The target is the outer-membrane lipoprotein carrier protein of Shewanella amazonensis.

Target sequence: DDAKELVSKLDVMQGIKANFSQKVTDQNGKLIQEGSGVIAMHQPDAFYWHLTAPDESLIVAKDNSVWVYNPFAEEVSILDMEDILKASPMALLVHRDEKRWNEYQIDRKGSCFDITPRQGVESAVDTVSVCFANNTLSDIRLTDAQGSTSHFSLSEQAAVTDADESLFQFQIPDGVSIDDQRRQ

Starting nanobody, numbered sequentially along the chain: QVQLVESGGGLVQAGGSLRLSCAASGFNFSRNPMGWYRQAPGKQRELVAAISTGGKPNYADFVEGRFTISRGNAKNTVYLQMNSLSVEDTAVYYCATKLITDPGYLYQYWGQGTQVTVSS

Predicted complex (target, then binder):
């Protein structure tokens, strides 16, 4: 079925890195933000998202923790992965938590797969669309509960190598504040 | 749902002061950083100041000690005290945040802006 096909395409990649361009539109289609940066994902639990322009932001997910670095505020926030899985479907593409995957309906639409929450599932996300071209990931679109859409167009796609593993090992920069929001 | 509403702008003579306020709603204010940006006509929007969840400020170099950012978590409000204003500070000033736990972290939320005009 469509879910098995998506999993198969993701498994073949094992790990991918790419440049992205991002456009964010509101529920009326008005462009509200543009950005660019680097994305990387490595099975089974690593995710790296680095917006490098216009304002830097960095998210690194590994194991059960997520680091969110906001250079403009000189602060690193630390979150439980569980809280991000509820809020960010991009983490679902890497973290194969069967419970979370079963909360979504996956439908193939041509070269893309639409991921939508099943009835009764609470989600901050209305829709994720993951698209493939030339046997690799080409686009990701997310529509949040307020109707804003973020479109990532990927380029320079390559496999993650051993040299890239340091991307997933977040190092807290000198002089930043630590905001640990994990449950104790 | 997220709403940021700026106030306190206006016309002021060079050397004067203004205090901007930004009322926030629709998210957990105390758990997210806040920032002020500005945009002059024909220029790109630029960071002025930011304040961490714990209240630590950070300023753009051009501020040169003239502005002070602060936050009142009980009132869900962030402030920008602007002193020693010059004509170069004339711009629309925007309150902003990125929500660290929301898919919207992939983009920044903005207020509608408040005009600051500094006359010579």
């Amino acid at each position: 079925d469509d879910a098995k096909e998506l999993v198969s395409k993701l498994d073949v990649m094992q790990g991918i890195k790419a440049n992205f361009s991002q456009k964010v539109t509101d529920q009326n289609g008005k462009l509200i933000q543009e950005g660019s940066g680097v994305i990387a994902m490595h099975q089974p639990d690593a995710f790296y998202w680095h917006l490098t322009a216009p304002d830097e932001s960095l998210i690194v997910a590994k194991d059960n923790s997520v680091w969110v670095y906001n250079p403009f505020a000189e602060e690193v926030s630390i979150l439980d992965m569980e809280d991000i899985l509820k809020a960010s479907p991009m983490a679902l593409l890497v973290h194969r938590d069967e419970k979370r995957w079963n909360e979504y309906q996956i439908d193939r639409k041509g070269s893309c797969f639409d991921i939508t929450p099943r009835q009764g599932v609470e989600s901050a996300v209305d829709t994720v669309s993951v698209c493939f071209a030339n046997n690799t990931l080409s686009d990701i679109r997310l529509t949040d509960a307020q109707g804003s859409t973020s479109h990532f167009s990927l380029s320079e796609q390559a496999a993650v190598t051993d040299a890239d593993e340091s991307l997933f090992q977040f190092q807290i920069p000198d002089g930043v504040s630590i905001d640990d929001q994990r449950r104790q | 749902q997220v709403q940021l509403v700026e106030s306190g702008g206006g016309l002021v003579q060079a050397g004067g002061s203004l205090r901007l306020s930004c009322a926030a709603s629709g998210f957990n204010f105390s758990r997210n950083p806040m920032g002020w940006y500005r945009q002059a006509p024909g220029k790109q929007r630029e960071l002025v100041a930011a304040i961490s969840t714990g209240g630590k400020p950070n300023y753009a170099d051009f501020v040169e000690g003239r502005f002070t950012i602060s936050r009142g978590n009980a009132k869900n409000t962030v402030y920008l005290q602007m002193n020693s204003l010059s004509v170069e500070d004339t711009a629309v000033y925007y309150c902003a945040t990125k929500l660290i736990t929301d898919p919207g972290y992939l983009y920044q939320y903005w207020g509608q802006g408040t005009q600051v005009t500094v006359s010579s």

All structures and effects on binding described here come from computation, not experiment.

## Step 1: Lys56Thr

In the binder's CDR2 loop, Lys56 hydrogen-bonds to the backbone of target Gly175. With threonine in its place, predicted binding is unchanged, and the starting design stays. Thr56 only grazes target Ser177, and the pose shifts, bringing binder Arg45 into a salt bridge with target Asp55. The lysine's bond may be dispensable, or the shift may compensate for it.

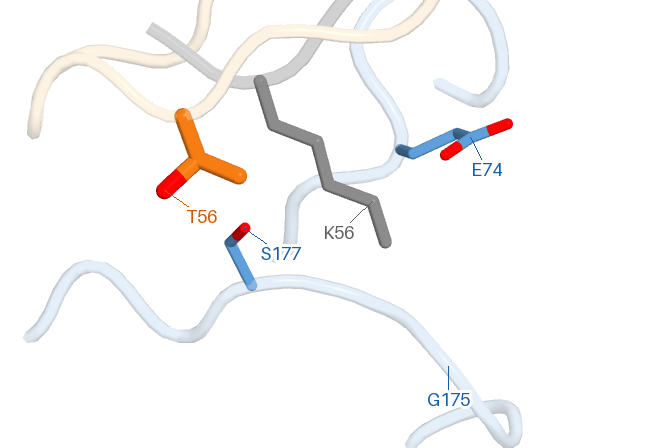
Lys56Thr near target Glu74, Gly175 and Ser177, with the old side chain gray, the new one orange and target residues blue. These views use one predicted model apiece and draw its polar contacts as dashes; some don't hold up in repeat predictions, and the text doesn't count them.

## Step 2: Arg31His and Thr53Asp

The binder's Arg31, in CDR1, makes a backbone hydrogen bond to target Gln181. Its Thr53, in CDR2, hydrogen-bonds to target Glu75 and touches Asp179. Together the mutations greatly reduce predicted binding and are dropped. His31 hydrogen-bonds to target Asp179, but Asp53 places a negative charge beside both target carboxylates. Repulsion is a likely cause, although neither mutation is tested alone.

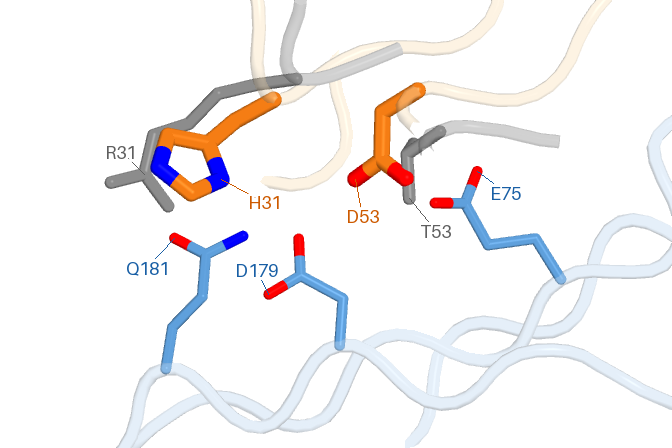
Arg31His and Thr53Asp with target Glu75, Asp179 and Gln181.

## Step 3: Ile100Leu and Leu106Ile

In the binder's CDR3, Ile100 rests against target Val68, and the backbone of Leu106 hydrogen-bonds to target Gln22. The exchange leaves predicted binding about the same and is not kept. Leu100 meets target Val68 and Ser77, while Ile106 lies against target Leu51, Ser57 and Ile59. This largely nonpolar surface seems to accept either arrangement of the isomers.

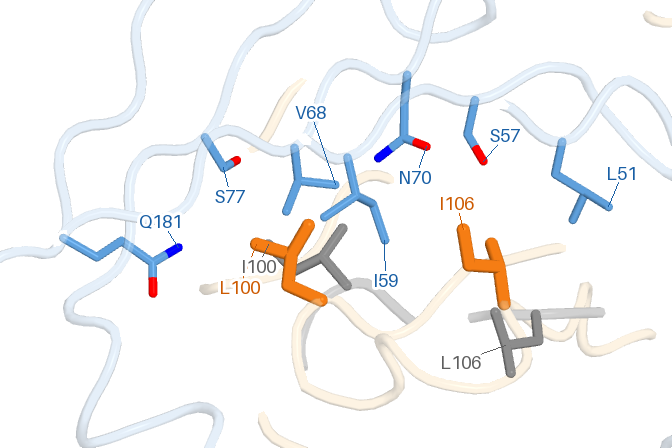
Ile100Leu and Leu106Ile with target Leu51, Ser57, Ile59, Val68 and Ser77.

## Step 4: Thr53Ser

Binder Thr53 sits against target Glu75 and Asp179, bonding to the glutamate through both backbone and side chain. Serine improves predicted binding, giving the best design so far. It preserves those hydrogen bonds without pressing on the acids, though binder Arg31 loses its bond to target Gln181. A hydroxyl without threonine's methyl group may fit this polar patch more easily.

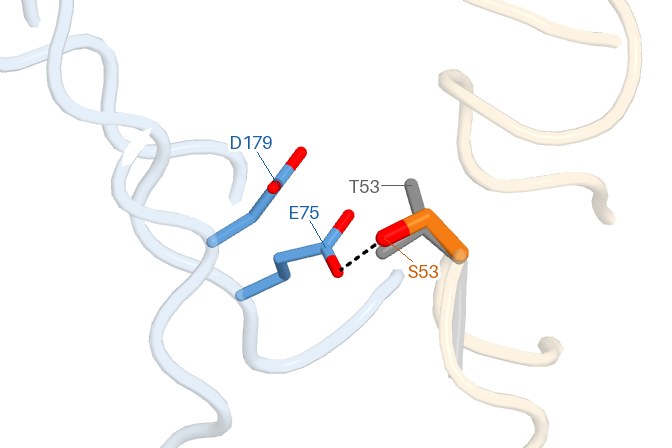
Thr53Ser beside target Glu75 and Asp179.

## Step 5: Leu106Gln

In the best design so far, binder Leu106 lies among target Trp49, Leu51 and Ile59. Predicted binding is sharply reduced by glutamine, so leucine stays. Gln106 touches target Ser57 and Ile59 but leaves Trp49 and Leu51, and binder Lys98 loses its hydrogen bonds to target Asp55 and Ser57. Placing a polar amide on a hydrophobic surface probably costs hydration with little in return.

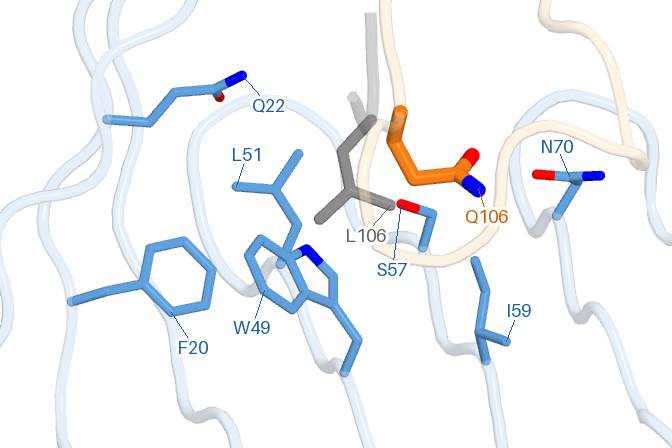
Leu106Gln with target Trp49, Leu51, Ser57 and Ile59.

## Step 6: Asp102Ile

Asp102, in the binder's CDR3, only brushes target Ala124. Predicted binding is unchanged with isoleucine, which is not carried forward. Ile102 nestles among target Pro89, Met90, Val125, Val128 and Leu142, while binder Lys98, Tyr107 and Gln108 give up contacts elsewhere. Those losses may offset the new hydrophobic packing.

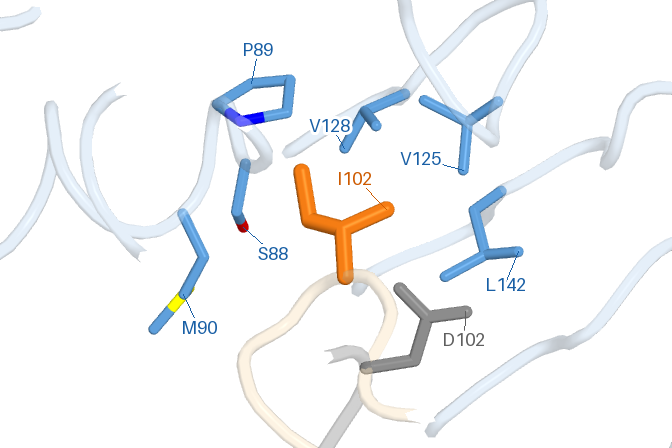
Asp102Ile among target Pro89, Met90, Val125, Val128 and Leu142, with the old binder laid onto the new pose.

## Step 7: Lys56Asn and Thr101Trp

Both binder residues make only glancing contact, Lys56 with target Gly175 and Ser177, and Thr101 in CDR3 with target Ala87. A large reduction in predicted binding follows, and the pair is discarded. Asn56 stays peripheral, whereas Trp101 lies against target Leu79 and Asp83 and hydrogen-bonds to Gln181. The pose shifts, separating binder Pro33 from target Phe72 and binder Leu106 from target Ile59. The bulky indole may displace the binder, but its effect cannot be separated from the asparagine's.

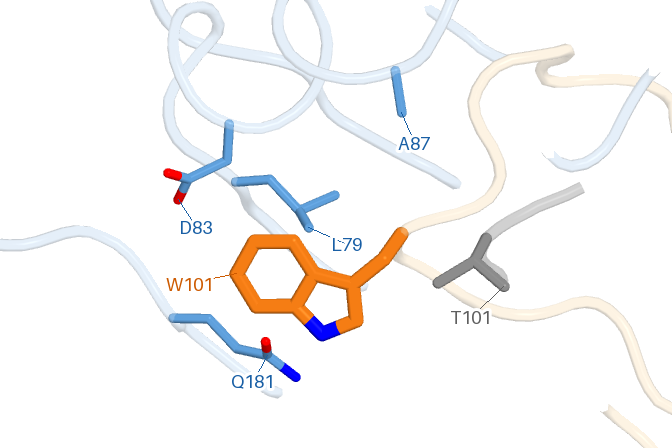
Thr101Trp with target Leu79, Asp83, Ala87 and Gln181.

## Step 8: Pro103Gly and Leu106Ile

In CDR3, binder Pro103 touches target Ile59 and Ile84, and binder Leu106 touches target Trp49, Leu51 and Ile59. Predicted binding is improved, and both mutations join Ser53 in the best design so far. Gly103 makes little contact, Ile106 spans target Trp49, Ser57, Ile59 and Val68, and binder Ile100 now reaches target Ile59. Removing the rigid proline may let the loop settle, although this step alone cannot assign the credit.

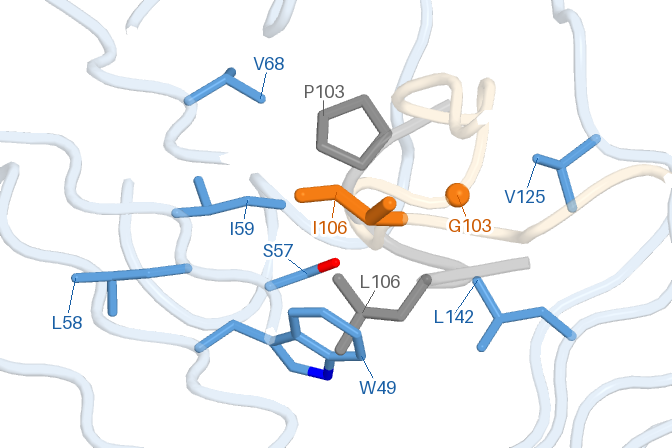
Pro103Gly and Leu106Ile with target Trp49, Ser57, Ile59, Val68, Val125 and Leu142.

## Step 9: Lys56Arg

Binder Lys56 still just skims target Gly175 and Ser177. Arginine slightly reduces predicted binding and is not kept. It nevertheless forms a salt bridge with target Glu74 and hydrogen-bonds to target Ser177 and the Glu74 and Gly175 backbones. Such peripheral bonds compete with water and perhaps fail to repay the packing lost by binder Asp102, Tyr105 and Ile106.

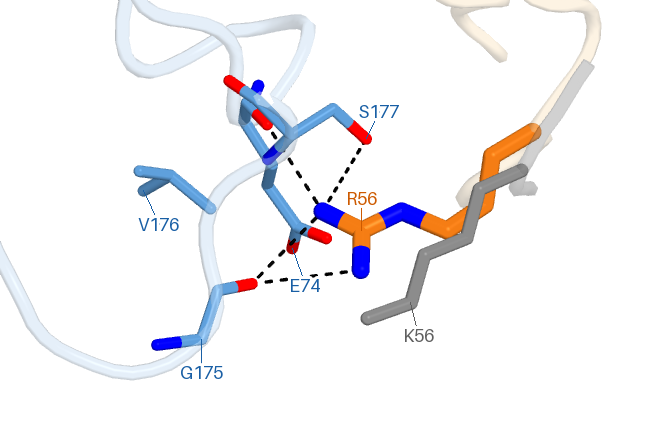
Lys56Arg near target Glu74, Gly175 and Ser177.

## Step 10: Asp102Tyr

Binder Asp102 now touches target Ala124 and makes a backbone hydrogen bond to target Ser88. With tyrosine, predicted binding is slightly improved, and this becomes the best design so far. Tyr102 keeps those contacts and adds target Ile84 and Ala87, while binder Ile100 gains target Val68 and Leu79. Since isoleucine brings no gain here in an earlier design, the ring's fit against the target helix may matter more than removal of the charge.

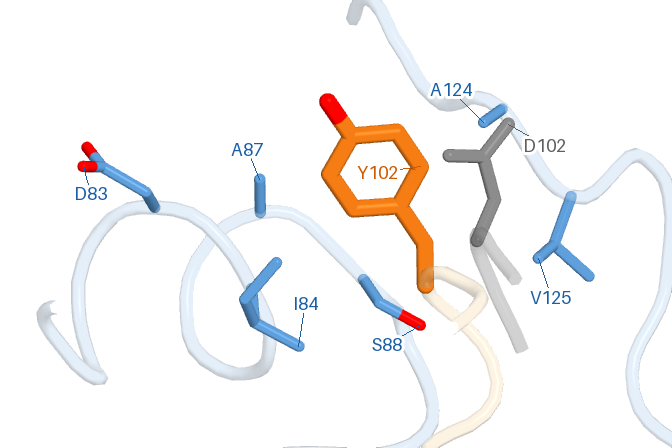
Asp102Tyr with target Ile84, Ala87, Ser88 and Ala124.

## Step 11: Lys98Glu

Lys98, near the start of the binder's CDR3, hydrogen-bonds to target Ser57 and the Glu56 backbone, and lies along target Asn70 and Phe72. Reversing its charge greatly reduces predicted binding, so lysine remains. Glu98 bonds to target Asn70 instead and still touches Phe72, but sits close to target Asp55. Repulsion and the loss of the lysine's hydrogen bonds probably both contribute.

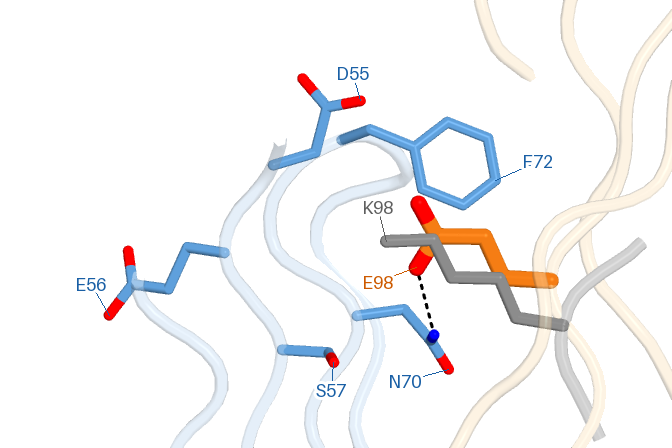
Lys98Glu with target Asp55, Glu56, Ser57, Asn70 and Phe72.

## Step 12: Gly103Tyr

Binder Gly103 has only faint contact with target Ser88, Met90, Val125 and Leu142. Predicted binding holds level with tyrosine, and glycine is retained. Tyr103 meets target Ala124, Val125 and Leu142 and hydrogen-bonds to Asp144, while binder Ile100 and Tyr102 lose some packing. There appears to be room for a ring, with gains and losses roughly cancelling.

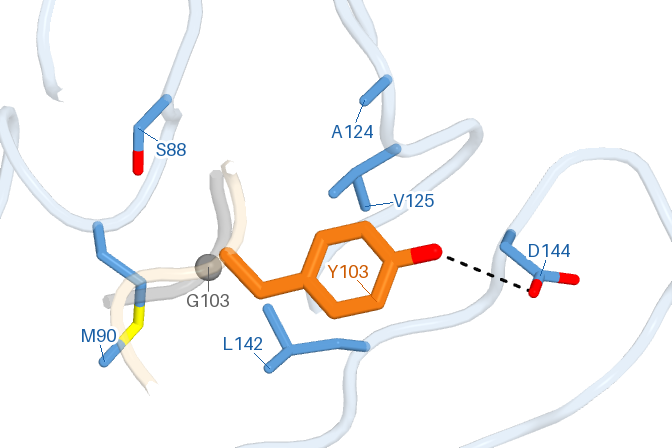
Gly103Tyr with target Ala124, Val125, Leu142 and Asp144.

## Step 13: Gly104Tyr and Tyr105Phe

In CDR3, binder Gly104 sits loosely by target Phe47, Trp49, Ile59 and Leu85, and binder Tyr105 rests on target Trp49, Ser150 and Phe152. The pair leaves predicted binding unchanged and is set aside. Tyr104 reaches target Phe47, Ala61 and Ile84, and Phe105 contacts target Trp49, Met90 and Phe152. Binder Tyr102 moves off target Ile84 and Ala87, suggesting that the added bulk mainly redistributes packing.

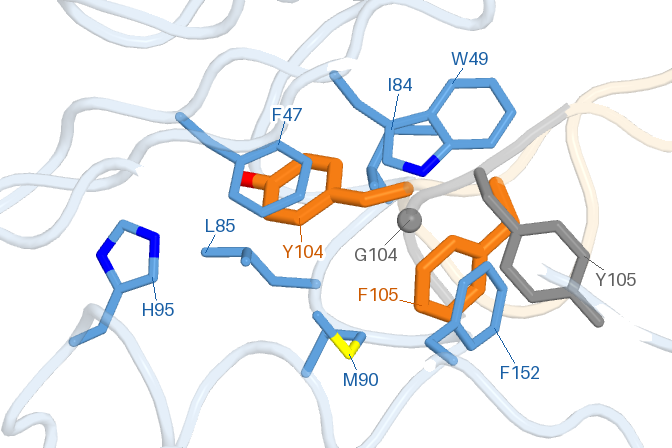
Gly104Tyr and Tyr105Phe with target Phe47, Trp49, Ile84, Met90 and Phe152.

## Step 14: Ile106Leu

Binder Ile106 contacts target Trp49, Ser57, Ile59 and Val68. On returning to leucine, predicted binding is essentially unchanged, and isoleucine stays. Leu106 touches the same residues. The isomers thus seem interchangeable, which points to loss of the proline as the likelier source of the gain in step 8.

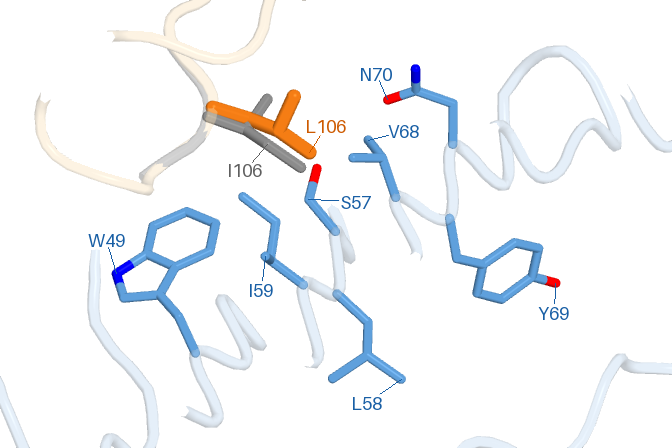
Ile106Leu with target Trp49, Ser57, Ile59 and Val68.

## What the predictions favor

The best design overall carries Thr53Ser, Asp102Tyr, Pro103Gly and Leu106Ile. Its predicted binding is greatly improved over the start, and its interface is modelled with confidence.

Final sequence: QVQLVESGGGLVQAGGSLRLSCAASGFNFSRNPMGWYRQAPGKQRELVAAISSGGKPNYADFVEGRFTISRGNAKNTVYLQMNSLSVEDTAVYYCATKLITYGGYIYQYWGQGTQVTVSS

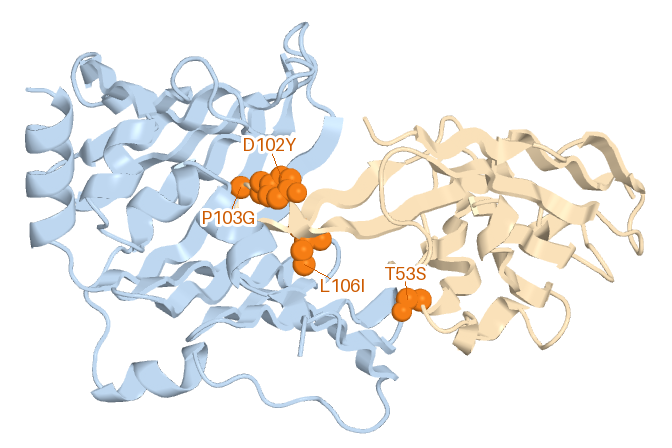
The final complex, with the target pale blue, the binder pale orange and side chains that differ from the start as orange spheres.

The predictions favor a CDR3 that covers the target's hydrophobic surface around Trp49, Ile59, Val68 and Ile84. On the binder, this means aliphatic side chains at 100 and 106, an aromatic ring at 105, a slight preference for tyrosine at 102, and probably no proline at 103. Binder Pro33, Leu47 and Ala50, never varied here, gather around target Phe72.

Near the target's acids, the models favor binder Lys98 beside target Asp55 and Glu56, and a small hydroxyl at binder position 53 facing target Glu75 and Asp179, with binder Arg31 pairing with the latter. They argue against an acid at binder position 98 or a polar amide at 106 and, less certainly because the mutations come in pairs, against an acid at 53 or tryptophan at 101. Extra polar bonds at 56 and extra bulk at 103 or 104 bring no predicted benefit, so a new contact is best judged alongside what the rest of the interface gives up.